Side-chain swaps in a nanobody directed at UreE

The target is the urease accessory protein UreE from a Gammaproteobacteria bacterium.

Target sequence: MRFDCFKKATDHEFSGNDDEIALPYDERKRSRGKGISEKGASVAWFLDRGEYLLGGDILVSTTDDFFSVKALPEPVSRVTATDNFALTRIAYHLGNRHVALEVREDELLYQPDYVLDQMVIGLGGFVDETVTPFQPEEGAYHAHSKH

Starting nanobody, numbered sequentially rather than by an antibody scheme: QVQLQESGGGLVQAGGSLTLSCAVSGLTSSTYIMGWFRQAPGKEREFVAAIFSYNGYTYYTDSVKGRFTISRDNAKNTVFLQMNSLKPEDTAVYYCAALLAVEPGSISDPRDYGYWGQGTQVTVSS

Co-folded model of the target and the binder:
Amino acid sequence: MRFDCFKKATDHEFSGNDDEIALPYDERKRSRGKGISEKGASVAWFLDRGEYLLGGDILVSTTDDFFSVKALPEPVSRVTATDNFALTRIAYHLGNRHVALEVREDELLYQPDYVLDQMVIGLGGFVDETVTPFQPEEGAYHAHSKH
Amino acid sequence: QVQLQESGGGLVQAGGSLTLSCAVSGLTSSTYIMGWFRQAPGKEREFVAAIFSYNGYTYYTDSVKGRFTISRDNAKNTVFLQMNSLKPEDTAVYYCAALLAVEPGSISDPRDYGYWGQGTQVTVSS
């Protein structure tokens, strides 16, 4: 069965029997896309330009069906360093190259890229390939639901 | 119940090739990492290669890049490790393992893999 979603639900709480759709970052960052839900439904979304999906968002179809979006755990490069100064310098250089980067207290995450891994190692960082939900930092103009 | 069954091991001369297979059954999750690990006598189990079920993204330890290829047959739930240009240093028991993508985990750390096959011996003679 196919469902078309043109907006996210507001004020809707996930009601137990609602379906779920788990998506990696590359699919969540799009304002338009399609995927298969946990219950096997074909779901397509067509959001406004500049809108995208975060884990916890709820899509609503034209027939009032609800799909809870989840961040599918996916391979990422996980960076650590001997101290926060080194990690900060690494984050600066990754950001200067426009890398989609998730910033955490003691680590950085980015989509696996051998060339970036070598740059990080050359800066004194340690890189490990990890499976985890991935949501890079939003740009200053695109902040969502942080409050 | 998840079961992993390796096959395809054997004796091969240096420079030769082998293909290992891992038949996967009982997985209820549609997303997982399948990994190959190996353990030489007197050494720790080490990471060889992994594949992500969602999009087929692959990963290799440095010593096998360009020589080994991991792949998956979605229709048969089978994971393969094509091993070319084999060296005596590749001699080990090779294990297939699964990491379910529901918890954070290192792709190269065997302790993060929850399901293991019994292993298949690969011996590379010089």
């Amino acid at each position: 069965m196919r469902f078309d979603c043109f907006k996210k639900a507001t004020d809707h709480e996930f009601s137990g029997n609602d379906d779920e759709i788990a998506l990696p970052y590359d699919e969540r960052k799009r304002s338009r896309g399609k995927g298969i839900s946990e219950k096997g439904a074909s779901v397509a979304w067509f959001l406004d330009r500049g809108e995208y999906l975060l884990g916890g968002d709820i899509l609503v179809s034209t027939t009032d069906d609800f799909f809870s979006v989840k961040a599918l755990p996916e391979p990422v490069s996980r960076v650590t360093a001997t101290d926060n100064f080194a990690l900060t310098r690494i984050a600066y250089h990754l950001g200067n190259r426009h890398v989609a980067l998730e910033v955490r207290e003691d680590e950085l995450l980015y989509q696996p890229d051998y060339v970036l891994d070598q740059m990080v190692i050359g800066l004194g960082g340690f890189v490990d390939e990890t499976v985890t939900p991935f949501q890079p930092e939003e740009g200053a103009y695109h902040a969502h639901s942080k409050h | 119940q998840v079961q992993l069954q390796e096959s395809g091991g054997g004796l091969v001369q240096a420079g030769g090739s082998l293909t290992l297979s891992c038949a996967v059954s009982g997985l209820t999750s549609s997303t997982y990492i399948m990994g190959w690990f190996r353990q030489a006598p007197g050494k720790e189990r080490e990471f060889v290669a992994a594949i992500f079920s969602y999009n087929g993204y692959t990963y290799y330890t440095d010593s096998v890049k360009g020589r080994f290829t991991i792949s998956r047959d979605n229709a048969k739930n089978t994971v393969f490790l094509q091993m070319n240009s084999l060296k005596p240093e590749d001699t080990a028991v090779y294990y297939c393992a699964a990491l379910l993508a529901v918890e954070p985990g290192s792709i190269s750390d065997p302790r993060d893999y929850g399901y293991w096959g019994q292993g298949t011996q690969v011996t590379v003679s010089s």

Nothing here is measured in a laboratory: structures and outcomes alike are computed predictions.

1. The starting design is the first baseline, and the first step applies Y54W/A101V/G105S. Binder Y54 rests against target P24 and L72, A101 meets target P73, and G105 shares a backbone hydrogen bond with target V131. If the binder takes on these swaps, its engagement will likely be severely impaired, so they are dropped. No reliable complex emerges. All three residues grow, which may crowd the interface, but none can be blamed individually.

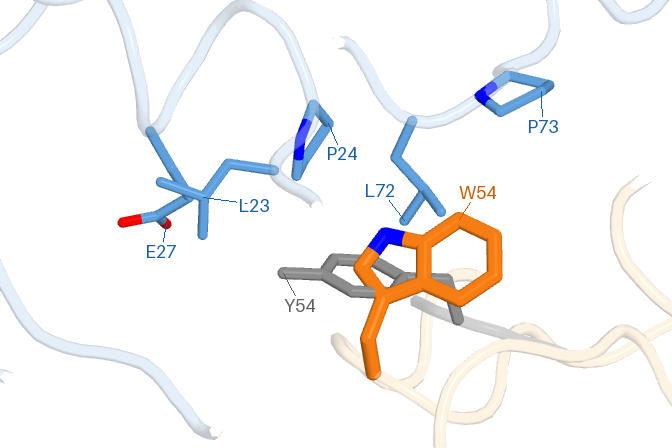
Y54W near target P24, E27 and L72, with the old side chain gray, the new one orange and target residues blue. Only one of the repeated predictions is pictured each time, with dashes for its possible hydrogen bonds; a bond that most other predictions lack is treated as absent in the text.

2. Y59S/I107E/S108D alters the residues facing a target strand. Binder Y59 touches target E129, S108 hydrogen-bonds to target D128, and I107 lies against target P75 and E129 to V131. For this variant, predicted affinity declines sharply, and the baseline stays. The binding mode is unresolved; plausibly, the acidic strand repels the two added carboxylates.

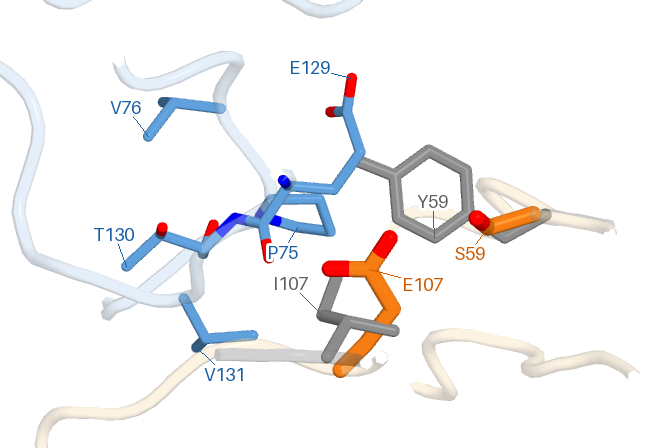
I107E and Y59S laid onto the earlier pose, near target P75, E129 and V131.

3. F52V/Y59I/P104L puts branched aliphatic side chains where binder F52 meets target E74 and P75, Y59 meets target E129, and P104 meets target T132. With these swaps, the modelled complex seems far more loosely bound, and they are discarded. The binder has no dependable placement, perhaps partly because valine cannot cover the surface that phenylalanine does.

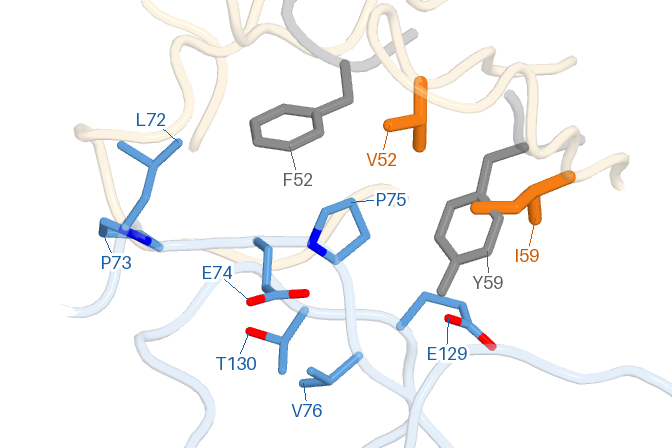
F52V and Y59I beside target E74, P75 and E129.

4. T31Y enlarges a CDR1 residue that touches target L72. Probably, it leaves the binder binding about as tightly, and it is not adopted. Y31 additionally reaches target P24, and the binder shifts. New contacts, including binder I33 with target P75, may offset losses such as the hydrogen bonds to target D128 and E129.

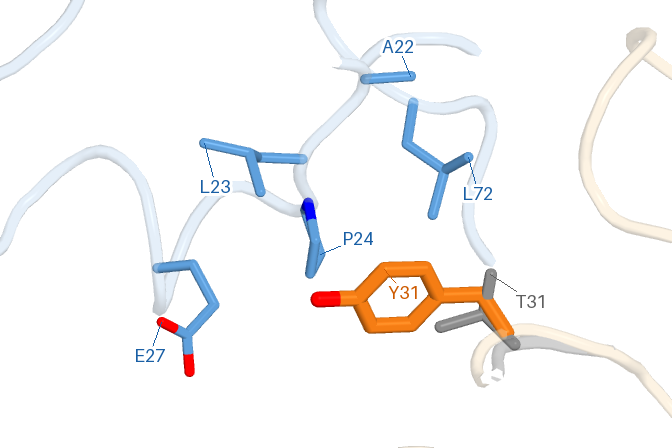
T31Y near target P24 and L72, with the old binder laid onto the new pose.

5. E103R reverses the charge of a CDR3 residue that only grazes target V131. If the binder takes on this swap, its engagement will likely be greatly impaired, so the baseline stands. R103 merely brushes target P73 and V131, and these contacts do not explain the loss.

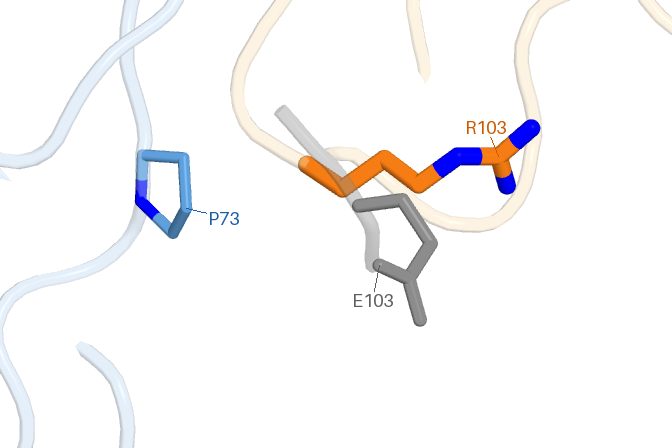
E103R near target P73, with the old binder laid onto the new pose.

6. G105A adds a methyl group to the CDR3 residue whose backbone pairs with target V131. For this variant, predicted affinity improves, and it becomes the baseline. A105 keeps the same hydrogen bond and gains no partner. Because alanine is less flexible than glycine, it may steady the loop in its strand-pairing shape.

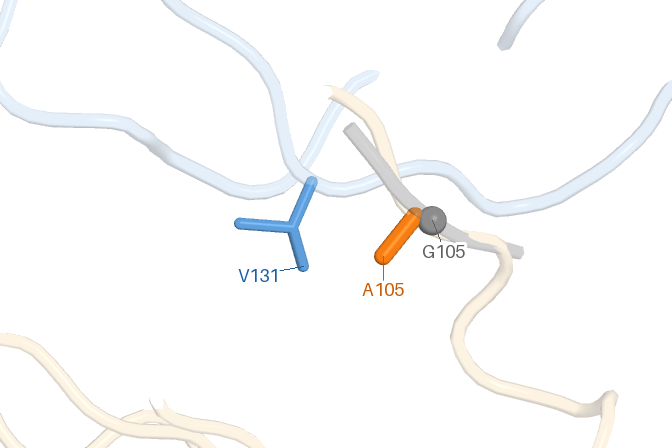
G105A beside target V131.

7. Y54K/A105R/I107F changes the binder tyrosine lying on target P24 and L72, along with the two residues whose backbones pair with target V131 and E129. The modelled complex seems much more loosely bound, and the swaps are dropped. No trustworthy pose results. Lost aromatic packing at position 54 and extra bulk along the strand are both possible causes.

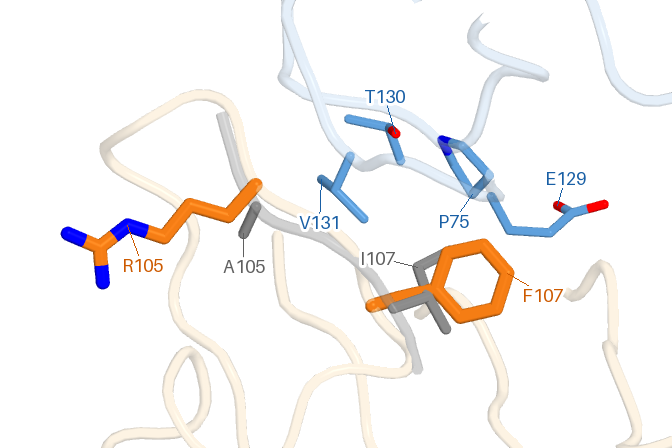
I107F and A105R laid onto the earlier pose, near target P75, E129 and V131.

8. A101L lengthens a CDR3 residue that has no consistent target contact in this baseline. Probably, it leaves the binder binding far less tightly, so alanine stays. L101 skims target L72, P73 and V131. Binder A105 gains a hydrogen bond to target T130, but I33, Y54 and S106 lose target V131, L72 and D128, respectively. The leucine may wedge its neighbours out of position.

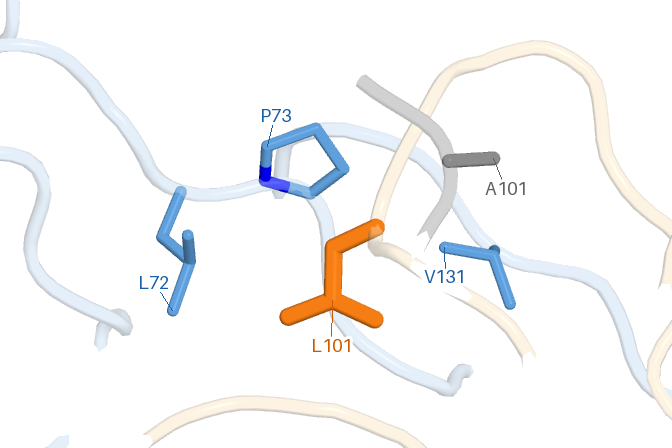
A101L near target L72, P73 and V131, with the old binder laid onto the new pose.

9. F52N/Y57K/P104E replaces three rings with polar or charged groups. Binder F52 covers target E74 and P75, P104 touches target T132, and Y57 currently lacks a stable partner. If the binder takes on this set, its engagement will likely be badly impaired, and the baseline is retained. The complex cannot be placed with confidence, possibly because nonpolar packing disappears from two loops together.

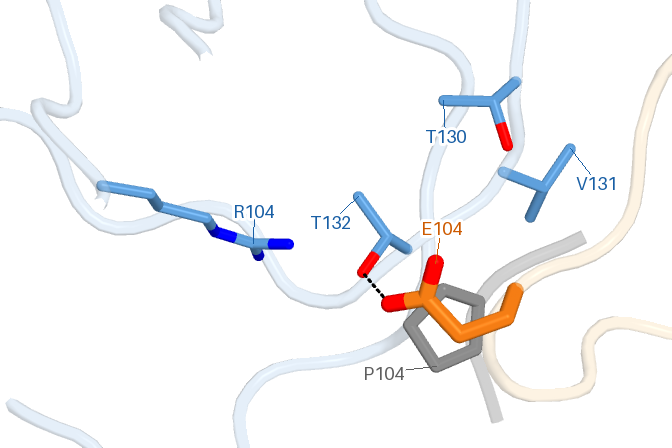
P104E among target R104, T130, V131 and T132.

10. Y54R/I107D/S108F affects binder Y54, on target P24 and L72; I107, on target P75 and the adjacent strand; and S108, which now only grazes target D128 and E129. Computed affinity declines steeply, and the variant is set aside. No clear pose is found. Aspartate seems a poor substitute for a hydrophobic side chain beside target E129, although its effect is not isolated.

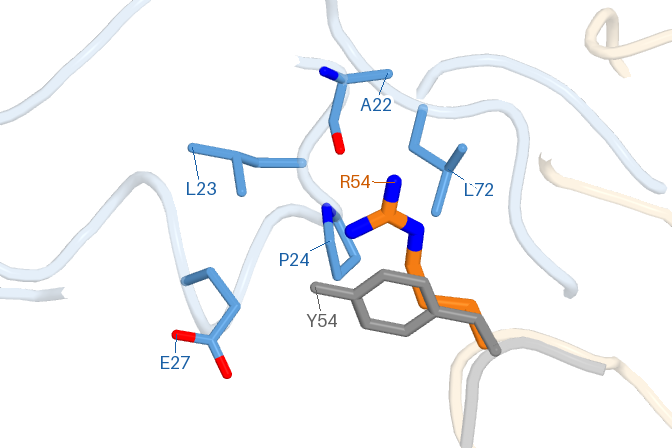
Y54R laid onto the earlier pose, near target P24, E27 and L72.

11. T31Y returns, now alongside A105, again replacing the threonine that touches target L72. The modelled complex seems about as tightly bound, and threonine is kept. Y31 adds target P24 as the pose moves. Binder Y54 trades packing on target L72 for a hydrogen bond to target E27, while contacts with target T132 and D128 lapse. Gains and losses appear to cancel.

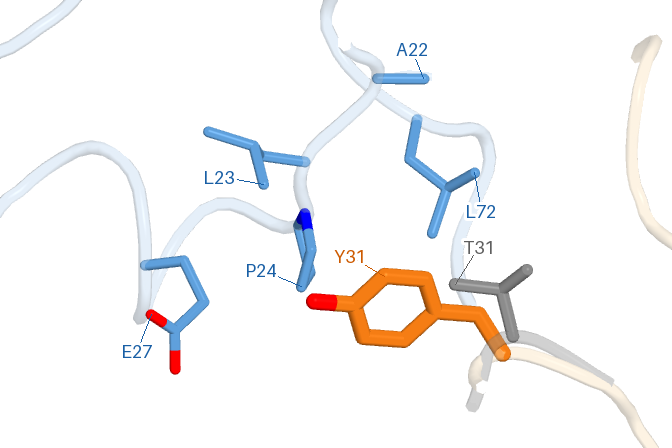
T31Y near target P24, E27 and L72, with the old binder laid onto the new pose.

12. S30R/S106R/I107L changes binder S30, which has no regular partner; S106, hydrogen-bonded to target D128; and I107, seated on target P75 and E129 to V131. Probably, it leaves the binder binding less tightly, and it is not kept. R30 brushes target I36 and G40. R106 forms a salt bridge with target D128 but approaches target R78, while L107 loses target P75 and T130. Charge repulsion and poorer packing may outweigh the bridge.

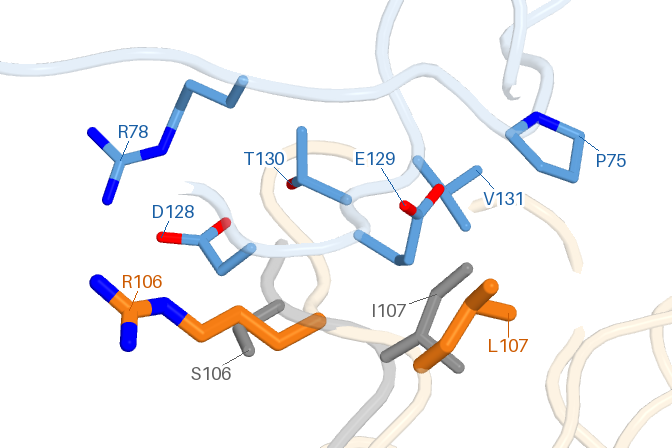
I107L and S106R beside target P75, R78, D128 and E129.

13. Y59V shrinks the CDR2 residue lying against target E129. If the binder takes on this swap, its engagement will likely be preserved, and the baseline remains unchanged. V59 still touches target E129, and binder Y57 joins it, although I107 loses target T130. The aromatic ring thus appears dispensable here.

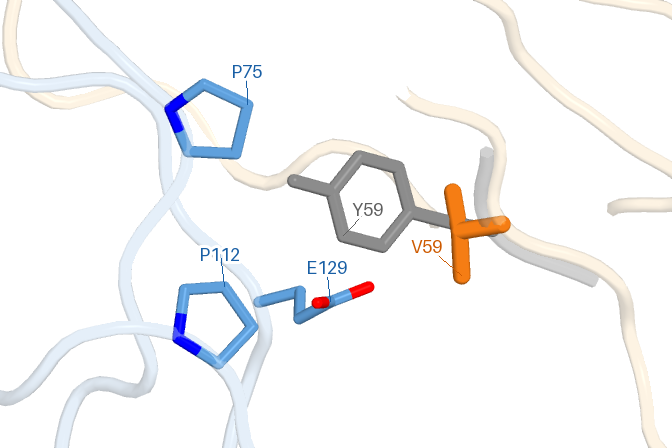
Y59V near target P75, P112 and E129.

14. F52Y/I107L/S108Y alters the binder ring on target E74 and P75, the isoleucine spanning target P75 and the strand, and the serine skirting target D128 and E129. Predicted affinity declines greatly, and the variant is discarded. Y52 keeps its packing and hydrogen-bonds to the target P73 backbone, while Y108 meets target E129. However, L107 retains only target E129, and binder Y59 and S106 lose their contacts. As in step 12, leucine may fit poorly, though neither step tests it alone.

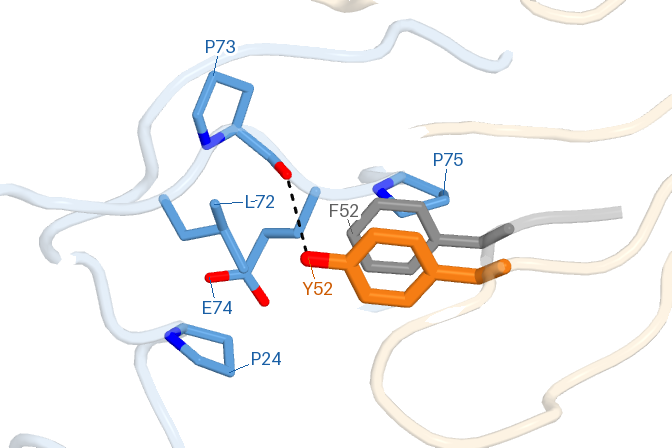
F52Y beside target P73, E74 and P75.

15. Y54N substitutes a small amide for the CDR2 ring resting on target P24 and L72. The modelled complex seems far more loosely bound, so tyrosine stays. This single swap leaves no credible pose, suggesting that the proline and leucine patch needs a well-fitted nonpolar face against it.

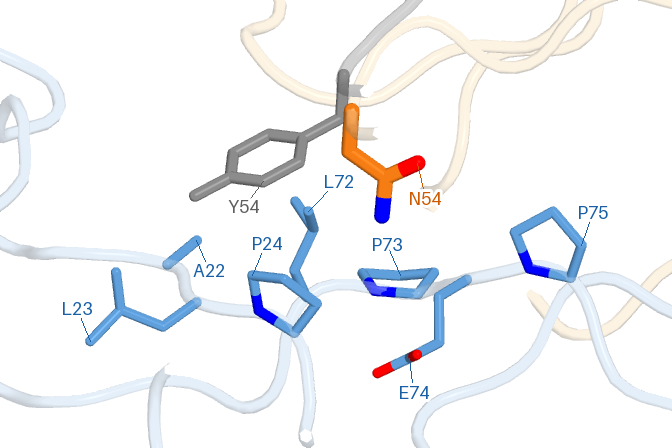
Y54N laid onto the earlier pose, near target P24, L72 and P73.

16. F52T places a short polar side chain where the binder covers target E74 and P75. Probably, it leaves the binder binding much less tightly, and phenylalanine is retained. The pose again becomes uncertain. Aromatic rings pack favorably against proline, and losing that contact would also fit the earlier variants carrying valine or asparagine here.

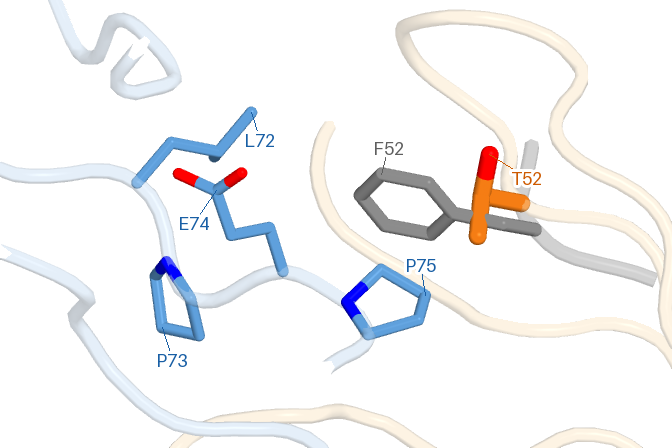
F52T beside target L72, P73, E74 and P75.

17. P104L replaces the CDR3 proline that touches target T132. If the binder takes on this swap, its engagement will likely be impaired, so proline remains. L104 reaches both target T130 and T132, and binder E103 gains a backbone hydrogen bond to the latter. These added contacts do not explain the decline; proline's rigidity may matter more.

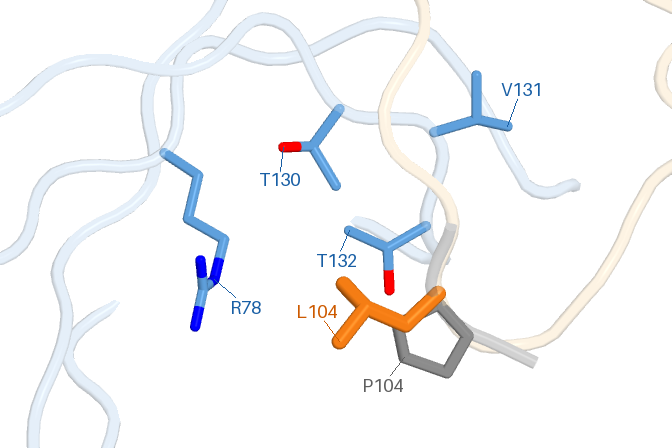
P104L near target R78, T130 and T132.

18. S30R/V102T/E103R changes three peripheral binder residues: S30 and V102 have no persistent contact, and E103 grazes target V131. For this variant, predicted affinity improves, and all three swaps enter the baseline. R30 forms a salt bridge with target E38, and binder Y54 gains a hydrogen bond to target E27, while T102 and R103 remain marginal. The bridge is a plausible contributor, but credit cannot be assigned. Context seems to matter, since R30 forms no such bridge in step 12 and E103R alone is strongly unfavorable in step 5.

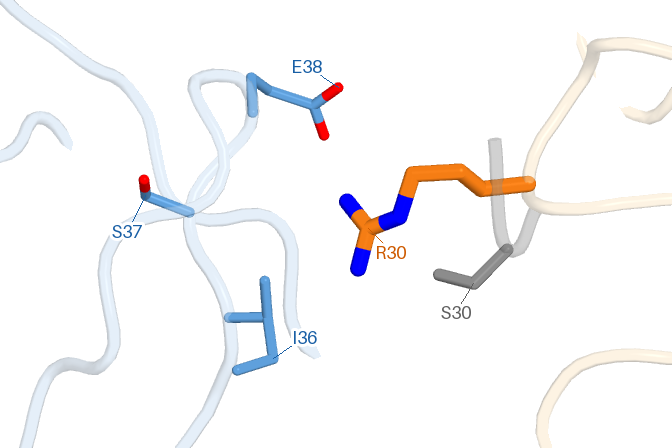
S30R beside target I36, S37 and E38.

The best design overall carries S30R/V102T/E103R/G105A. It is predicted to bind far better than the starting nanobody, with a confidently modelled interface.

Final sequence: QVQLQESGGGLVQAGGSLTLSCAVSGLTSRTYIMGWFRQAPGKEREFVAAIFSYNGYTYYTDSVKGRFTISRDNAKNTVFLQMNSLKPEDTAVYYCAALLATRPASISDPRDYGYWGQGTQVTVSS

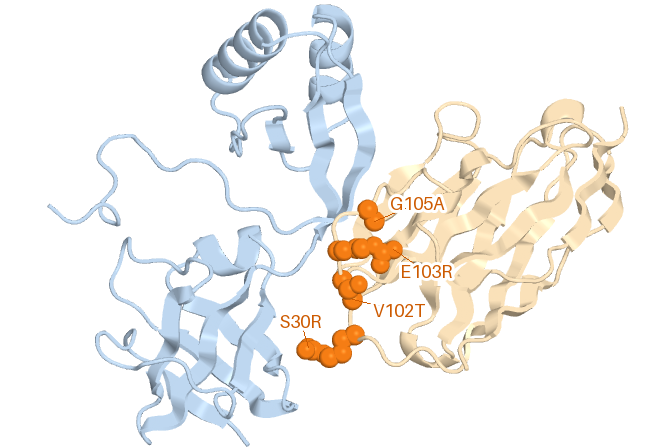
The whole final complex, with the target pale blue, the binder pale orange and the side chains that differ from the start as orange spheres.

The predictions favor a binder that holds two neighbouring parts of UreE. In CDR2, aromatic F52 covers target E74 and P75, while Y54 lies on target P24 and L72 and hydrogen-bonds to target E27. In CDR3, the backbone pairs with target E129 and V131, apparently best supported by a rigid P104, a small A105, a short polar S106 facing target D128, and a beta-branched hydrophobic I107. At the edge, binder R30 can pair with target E38, a feature favored in combination with T102 and R103. Binder positions 31 and 59 tolerate tyrosine and valine, respectively, without benefit.

The predictions disfavor small polar residues at binder positions 52 and 54, leucine at 101 or 104, and E103R on its own. Less certainly, because the evidence comes from combined swaps, they also disfavor replacing I107 or placing like charges beside target D128, E129 or R78.